User: A helix-borne aspartate sits beside hydrophobic side chains on this target, a glutathione S-transferase from Pseudomonadota. The binder is a nanobody, numbered sequentially along its chain.

The target sequence is PPSLLSGRVGSEMCIRDRIPADPRAALRMRQLEALADGVMEAAQALVREKARPAAQQSEQELLRQREKVARGLDRLEACAADGTLRGDEVNLATISTACAIAYLNFRRVAPGWCATRPQLVKLVDALFQRASFARTEPPRT

The starting nanobody is EVQLVESGGGLVQAGGSLRLSCVASGISVGSHAMAWYRQPPGNERDWVATIMTIITLYADSVKGRFTVSRDNAKNTLYLQMNSLEPEDTATYYCWDYPNKIWGQGTLVTVSS

Here is the predicted structure of the unmutated complex.
């Protein structure tokens, strides 16, 4: 099924009202949104490949997608570290980042992502503490 | 002032258990992402586990053997370590992500 967080985020009017009027800032926000979406897409590709029978799984494809996830997470960490992504802001970029990380956690993709990415941890936990994100996290089974 | 104080380390035989404590002051452990790291002798500090509001994540080397929990009334983060192996020998540190603060560490030695 699709990401629970992305479905709920898509219905919130407040997020769309937070696109900056300045064209350069709007472009940067959409670039960050695309970066986070790319992490989620790579993670989804990993889940699909792992769902194939073991004999049919491509180790090359798994490696490729894992590298995409890792590189995307590293870029998000750098943006969190330099203040480009802030946990006290709710906008398209920060929501997409939180959704991507929630997806990784839900599907157990890149389970060690926290090890070298402390700024990203701080950022997404701040967003998770907001009531709307906390309520959309799927139950553990 | 934010302070983290680890305790509960010691010498234990392989297969044994220990529970480490990280007592916090100046923050509420219930509202902060926090972590355990460890530094084996002569090596770099390694990630062990991170606890966030809605999930706890573990390094593969400890998953299934270690459990992180919190007691908000005591403002304390715990690391329950079971089935200890000599490779778990390290100084264990807690970390508070919002304030970027380490504790002073507590030494765990696992003998075979």
């Amino acid at each position: 099924p699709p990401s629970l967080l992305s479905g709920r985020v898509g219905s919130e009017m407040c997020i769309r009202d937070r696109i900056p009027a300045d064209p350069r800032a709007a472009l940067r926000m959409r670039q960050l949104e695309a970066l986070a979406d790319g992490v989620m897409e790579a993670a989804q590709a990993l889940v699909r490949e792992k769902a194939r029978p073991a004999a049919q799984q491509s180790e090359q494809e798994l490696l490729r997608q894992r590298e995409k996830v890792a590189r995307g997470l590293d870029r998000l960490e750098a943006c969190a570290a330099d203040g480009t992504l802030r946990g006290d802001e709710v906008n398209l970029a920060t929501i997409s980042t939180a959704c991507a990380i929630a997806y990784l956690n839900f599907r157990r993709v890149a389970p060690g992502w926290c090890a070298t990415r402390p700024q990203l941890v701080k950022l997404v936990d701040a967003l998770f503490q907001r009531a709307s994100f906390a309520r959309t996290e799927p139950p553990r089974t | 002032e934010v302070q983290l104080v680890e305790s509960g380390g010691g010498l234990v035989q392989a297969g044994g258990s220990l529970r480490l404590s990280c007592v916090a002051s100046g923050i509420s452990v219930g509202s902060h992402a926090m972590a355990w790291y460890r530094q084996p002798p002569g090596n770099e500090r390694d990630w062990v586990a991170t606890i966030m509001t809605i999930i706890t994540l573990y390094a593969d080397s400890v998953k299934g053997r270690f459990t992180v929990s919190r007691d908000n009334a005591k403002n304390t983060l715990y690391l329950q370590m079971n089935s200890l192996e000599p490779e778990d020998t390290a100084t264990y540190y807690c970390w508070d992500y919002p304030n970027k603060i380490w504790g002073q560490g507590t030494l765990v030695t696992v003998s075979s």

How do they meet?

Model: Every structure and binding effect here comes from computation rather than measurement. The aspartate is the target's Asp125, which hydrogen-bonds with the nanobody's Ala33 in CDR1 and Thr53 in CDR2. CDR2 also covers the target's Trp113, Val121 and Phe128, while framework Trp47 lies against its Gly112, Cys114 and Ala115. Each step mutates the nanobody and is compared with the incumbent, the best design so far.

User: Tyr97 in CDR3 rests on the target's Pro118 and Val121. What does Tyr97Leu do?

Model: It is predicted to diminish binding sharply. Leucine reaches the same residues, and CDR2 even gains contacts, so the contacts alone don't explain the loss. A flat ring may suit this surface better than a branched chain.

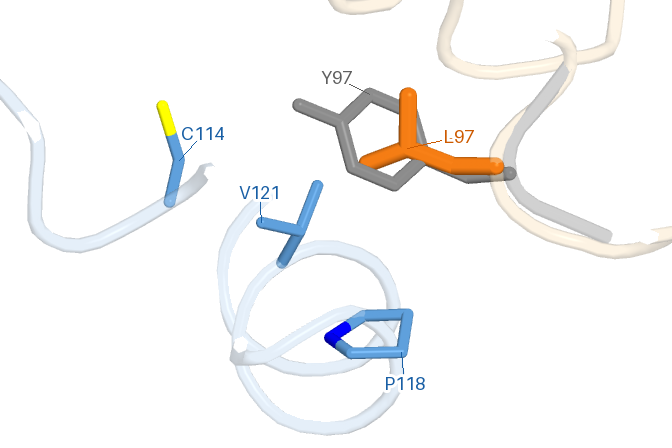
Tyr97Leu near Cys114, Pro118 and Val121, with the old binder overlaid on the new pose; close-ups show old side chains gray, new ones orange and target residues blue. In every panel, a dashed line is a polar contact in that particular model; the description keeps to bonds found in a majority of the models.

User: Thr53 hydrogen-bonds to the target's Asp125 through backbone and side chain, and leans on Gln129. How about Thr53Asp?

Model: Binding is predicted to diminish greatly, and the nanobody has no reliable placement. A carboxylate beside Asp125 would probably repel it.

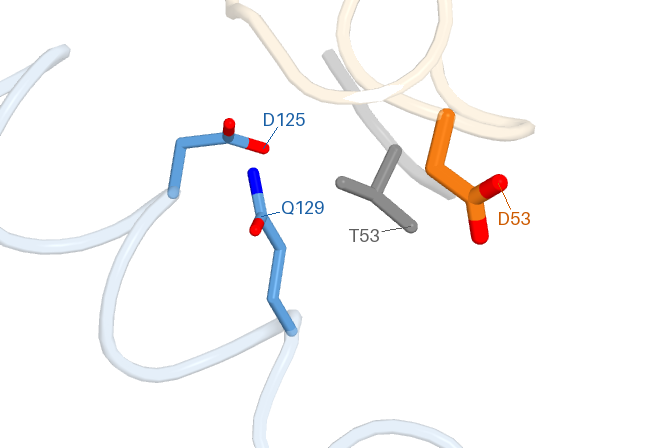
Thr53Asp superimposed on the earlier pose, beside Asp125 and Gln129.

User: What if Tyr97Ser replaces the ring over the target's Pro118 and Val121?

Model: That is predicted to diminish binding, though less than leucine does. Serine only grazes those residues, which likely costs hydrophobic contact. Since the smaller residue fares better than leucine, size alone can't be the explanation.

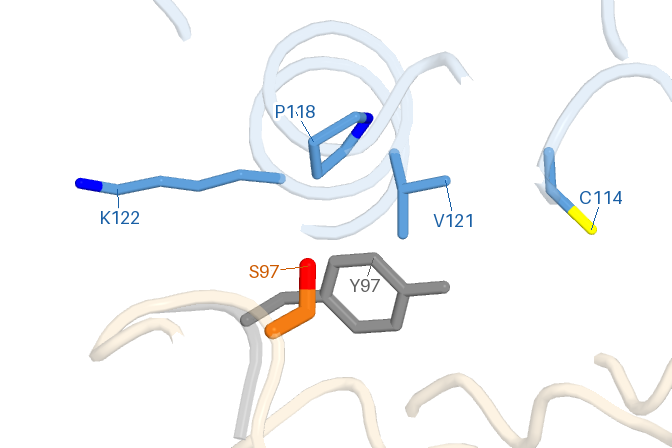
Tyr97Ser with Cys114, Pro118, Val121 and Lys122.

User: Thr50 in CDR2 sits against the target's Cys114. And Thr50Ile?

Model: The mutation is predicted to diminish binding severely. No dependable pose emerges. Isoleucine keeps the branching but adds bulk and drops the hydroxyl, so space may be tight or the hydroxyl may matter.

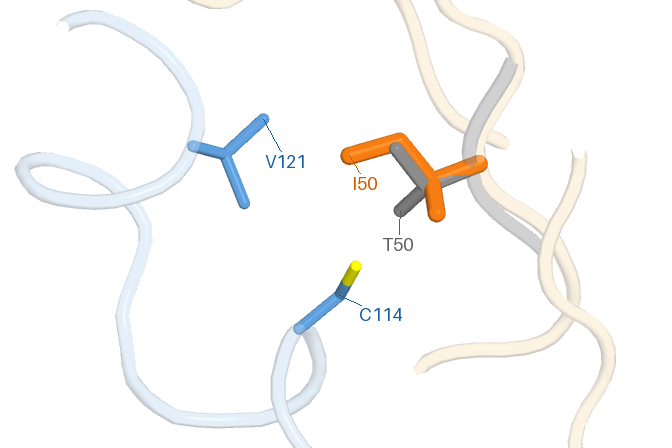
Thr50Ile overlaid on the earlier pose, near Cys114 and Val121.

User: Pro98 in CDR3 just brushes the target's Lys122. What follows from Pro98Gly?

Model: It is predicted to boost binding, and this design becomes the incumbent. The Gly98 backbone hydrogen-bonds to Lys122. Removing proline's ring plausibly lets the loop turn toward the lysine.

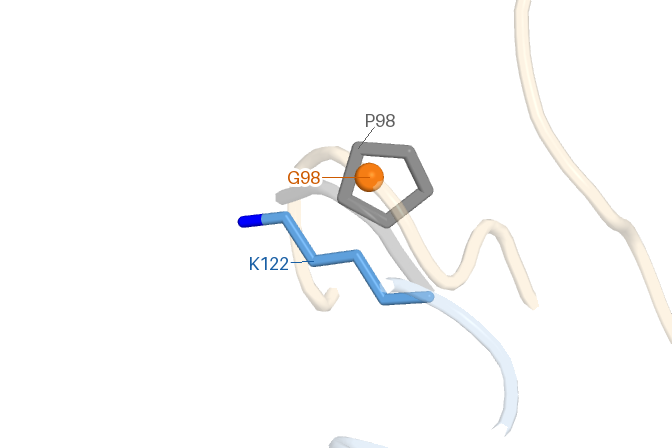
Pro98Gly beside Lys122.

User: The next step pairs Gly30Asp with Tyr97Arg. Gly30 in CDR1 skims the target's Gln129, and Tyr97 covers Pro118 and Val121.

Model: Together they are predicted to diminish binding heavily, leaving the pose uncertain. Arginine would bring positive charge to a nonpolar patch near the target's Lys122, but the two mutations' effects can't be separated.

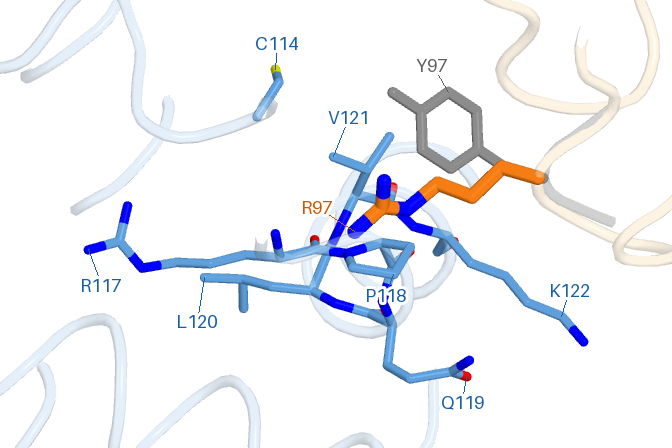
Tyr97Arg placed on the earlier pose, with the target stretch from Arg117 to Lys122 and Cys114.

User: Met52 in CDR2 nestles against the target's Val121 and Asp125. How does Met52His fare?

Model: It is predicted to diminish binding by a wide margin. The nanobody docks differently, with His52 against the target's Cys99. A rigid, polar ring may fit poorly where methionine lies.

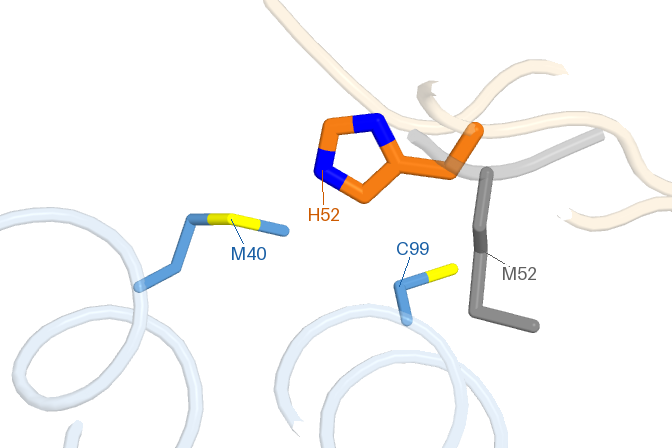
Met52His near Met40 and Cys99, with the old binder superimposed on the new pose.

User: Consider Thr53Pro, at the residue that hydrogen-bonds to the target's Asp125 and contacts Gln129.

Model: This is predicted to boost binding, so it joins Gly98 in the incumbent. Proline loses those hydrogen bonds and makes only glancing contact. Met52 shifts from the target's Val121 and Asp125 to Phe128, Ile55 reaches the target's Arg108, and Lys100 hydrogen-bonds to its Gln119, while Tyr37 loses a bond to its Ala115. The contacts give no clear cause, though proline may favor a useful loop shape.

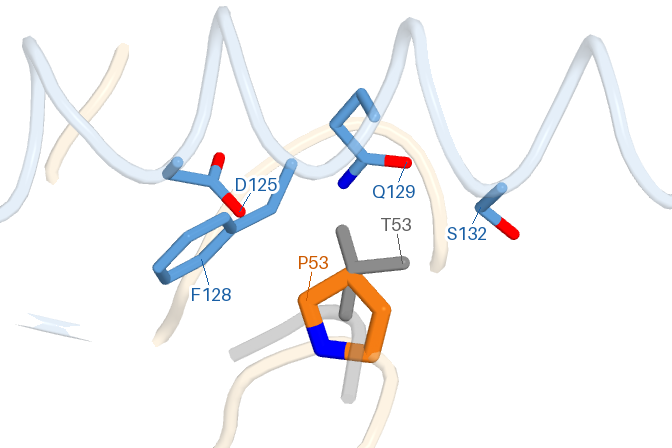
Thr53Pro among Asp125, Phe128, Gln129 and Ser132.

User: Now take Thr50Trp with Pro53Asn. Thr50 touches the target's Cys114, and Pro53 lightly meets Asp125 and Gln129.

Model: The pair is predicted to diminish binding drastically. The nanobody finds no settled position. Crowding by tryptophan would agree with the isoleucine result, although asparagine could contribute too.

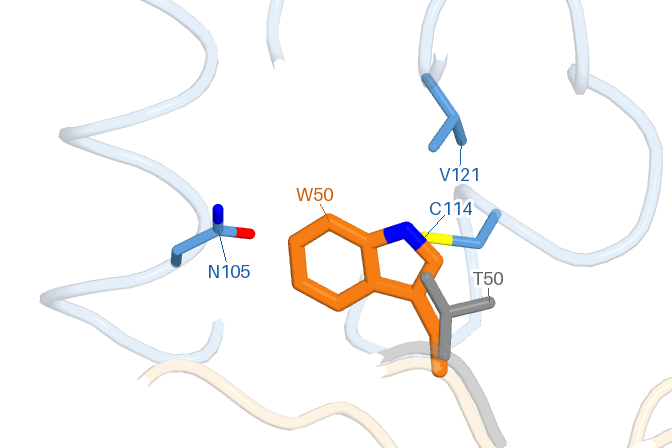
Thr50Trp overlaid on the earlier pose, with Asn105, Cys114 and Val121.

User: In the incumbent, Tyr97 contacts the target's Pro118, Val121 and Lys122. What about Tyr97Trp?

Model: Here binding is predicted to diminish steeply, with no trustworthy pose. Aromatic character is apparently not enough. With smaller replacements also losing ground, tyrosine's particular shape, and perhaps its hydroxyl, seems to matter.

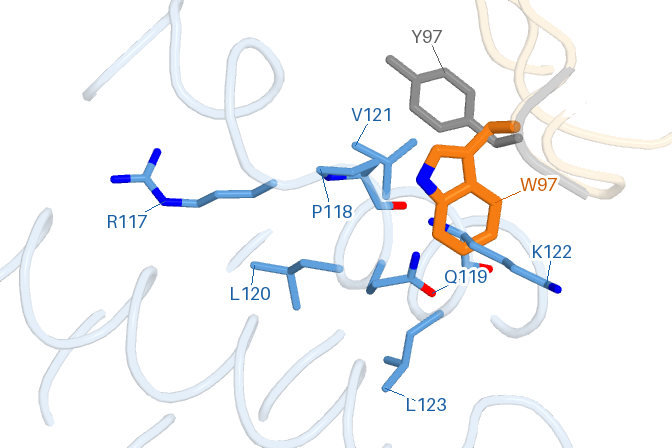
Tyr97Trp superimposed on the earlier pose, along Arg117 to Leu123.

User: What of Pro53Ala with Leu57Asp? Pro53 grazes the target's Asp125 and Gln129, and Leu57 in CDR2 lies on Trp113.

Model: The combination is predicted to boost binding, and both enter the incumbent alongside Gly98. Ala53 restores the backbone hydrogen bond to Asp125 and contacts Phe128. Asp57 hydrogen-bonds to the backbone of the target's Gly112, Trp113 and Cys114, and Met52 settles onto its Trp113, Val121 and Asp125. The Ser31 bond to Gln129 goes, as do the Arg108 and Gln119 contacts.

Backbone NH groups at the start of a helix are good partners for a carboxylate, which may explain Asp57's fit. Alanine, unlike proline, has an NH to offer Asp125. Neither mutation is tested alone, so the credit stays with the pair.

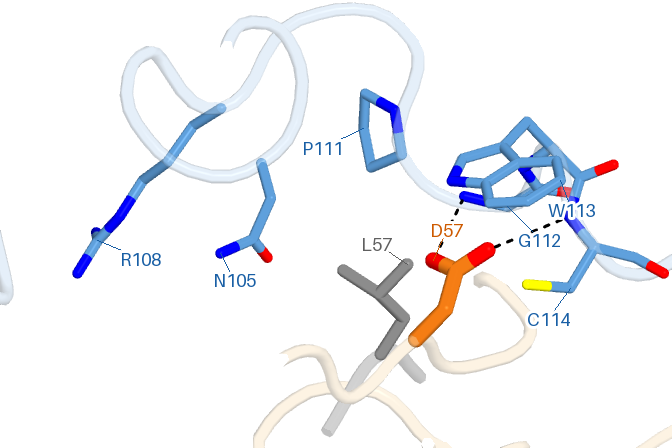
Leu57Asp with Asn105, Arg108 and the stretch from Pro111 to Cys114.

User: Ser31 in CDR1 makes faint contact with the target's Asp125 and Gln129. What happens with Ser31Lys?

Model: Predicted binding is essentially unchanged, and the incumbent stays. Lysine is just as peripheral and forms no salt bridge with Asp125, probably remaining in solvent.

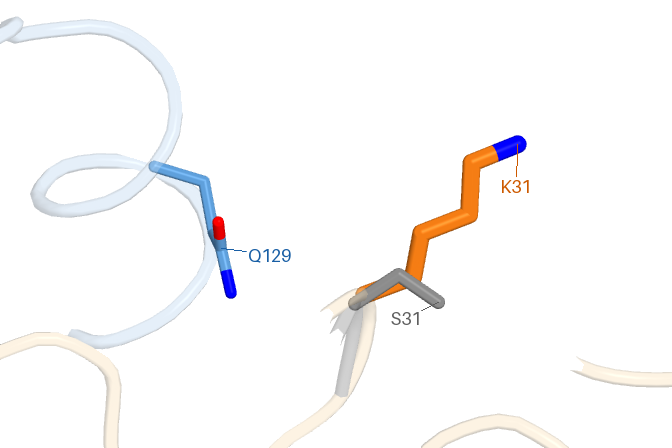
Ser31Lys near Gln129.

User: Ile54 in CDR2 leans on the target's Phe128. And Ile54Arg?

Model: It is predicted to leave binding about level, so it isn't kept. Arginine retains Phe128, reaches Ala134, hydrogen-bonds to the Phe133 backbone and forms a salt bridge with Glu137, all on the target. The cost of ordering and desolvating a long, charged chain may cancel those gains.

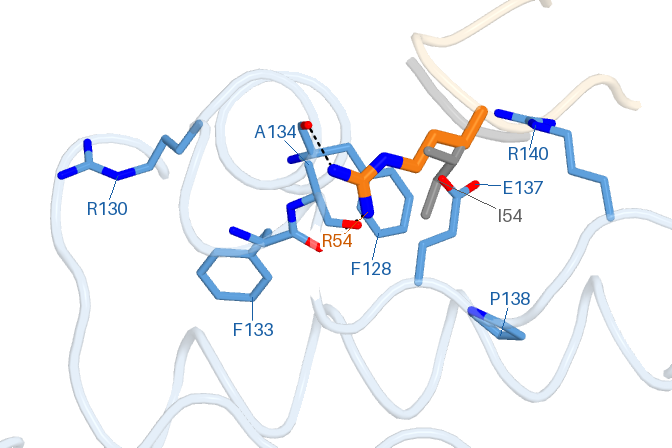
Ile54Arg with Phe128, Arg130, Phe133, Ala134, Glu137, Pro138 and Arg140.

User: Its neighbor Ile55 covers the target's Ile101, Asn105 and Phe128. What does Ile55Gly do?

Model: The predicted effect on binding is negligible, and Ile55 remains. Glycine holds no lasting contact, and Met52 and Ala53 lose some packing. However, Ile54 now meets the target's Ile101 and Ala102, and Ser31 bonds to its Gln129 again, which may compensate.

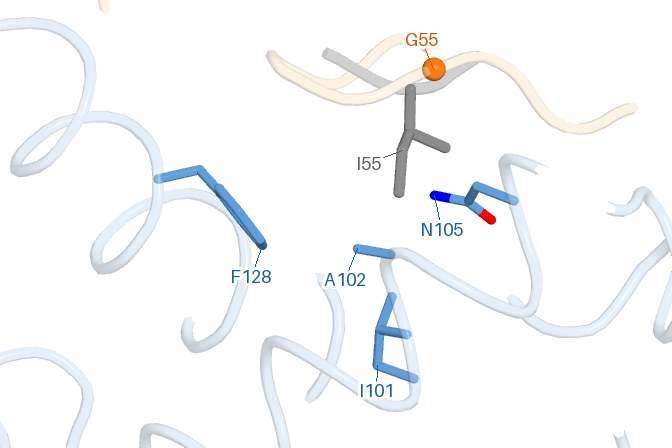
Ile55Gly with Ile101, Ala102, Asn105 and Phe128.

User: The Gly30 backbone now hydrogen-bonds to the target's Gln129. How about Gly30Ser?

Model: Binding is predicted to hold steady, leaving the incumbent in place. Serine keeps the same bond, which presumably needs no help from a side chain.

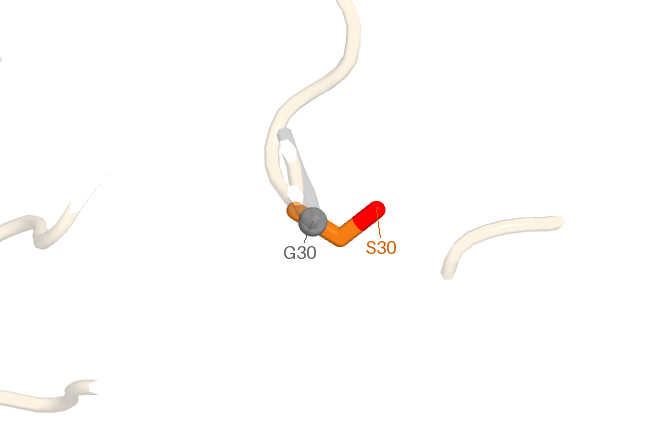
Gly30Ser, with no target residue close enough to draw.

User: Met52 sits among the target's Trp113, Val121, Asp125 and Phe128. What comes of Met52Leu?

Model: It makes little predicted difference to binding, so methionine stays. Leucine loses Trp113 but keeps the rest. Set against histidine, this suggests that the spot suits a nonpolar, aliphatic chain.

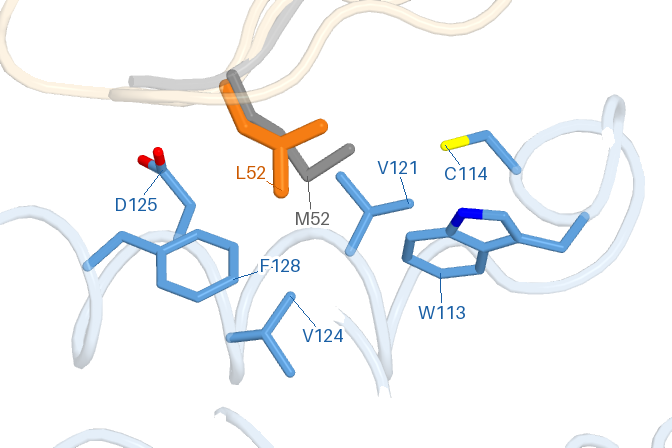
Met52Leu amid Trp113, Cys114, Val121, Val124, Asp125 and Phe128.

User: And Ser31His with Met52Arg? Ser31 skims the target's Asp125 and Gln129, while Met52 contacts Trp113, Val121, Asp125 and Phe128.

Model: They are predicted to diminish binding greatly, and no convincing pose appears. Burying arginine among nonpolar residues is the likelier cause, since position 31 tolerates lysine, but neither mutation is isolated.

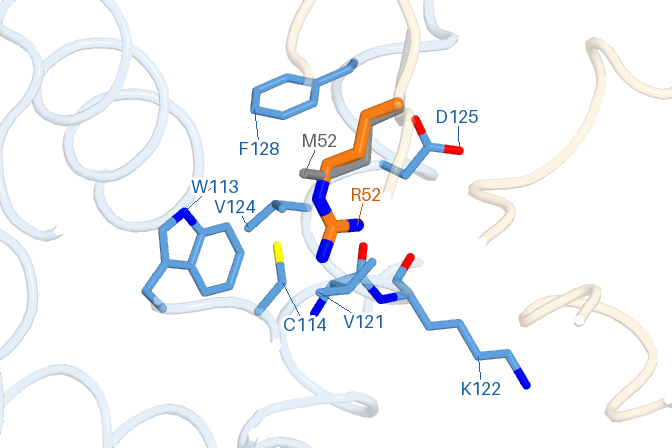
Met52Arg overlaid on the earlier pose, with Trp113, Cys114, Val121, Lys122, Val124, Asp125 and Phe128.

User: Which design comes out best overall?

Model: The one carrying Thr53Ala, Leu57Asp and Pro98Gly. It is predicted to bind far better than the start, and its interface is modelled with confidence.

Its sequence is EVQLVESGGGLVQAGGSLRLSCVASGISVGSHAMAWYRQPPGNERDWVATIMAIITDYADSVKGRFTVSRDNAKNTLYLQMNSLEPEDTATYYCWDYGNKIWGQGTLVTVSS

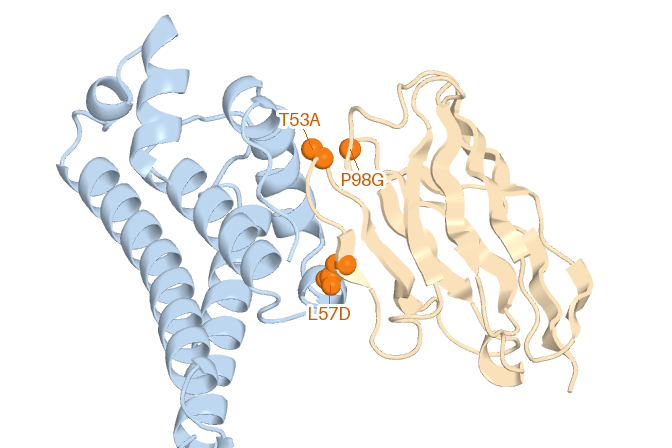
The whole final complex, with the target pale blue, the binder pale orange and side chains that differ from the start as orange spheres.

User: So what does this target want from a binder?

Model: The predictions favor a nonpolar center bordered by hydrogen bonds involving backbone. On the nanobody, that means methionine or leucine at 52 against the target's Val121 and Phe128, tyrosine at 97 over its Pro118 and Val121, and threonine at 50 beside its Cys114, with Trp47 alongside in the model.

Around that center, they favor alanine at 53, whose backbone joins that of Ala33 in bonding to the target's Asp125, together with aspartate at 57 facing the target's backbone from Gly112 to Cys114. Glycine is preferred to proline at 98, although its bond to the target's Lys122 doesn't persist in the final model. Positions 30, 31, 54 and 55 each tolerate a substitution without predicted gain.

The predictions argue against negative charge at 53 next to Asp125, extra bulk at 50, histidine and probably arginine at 52, and every replacement tried for Tyr97.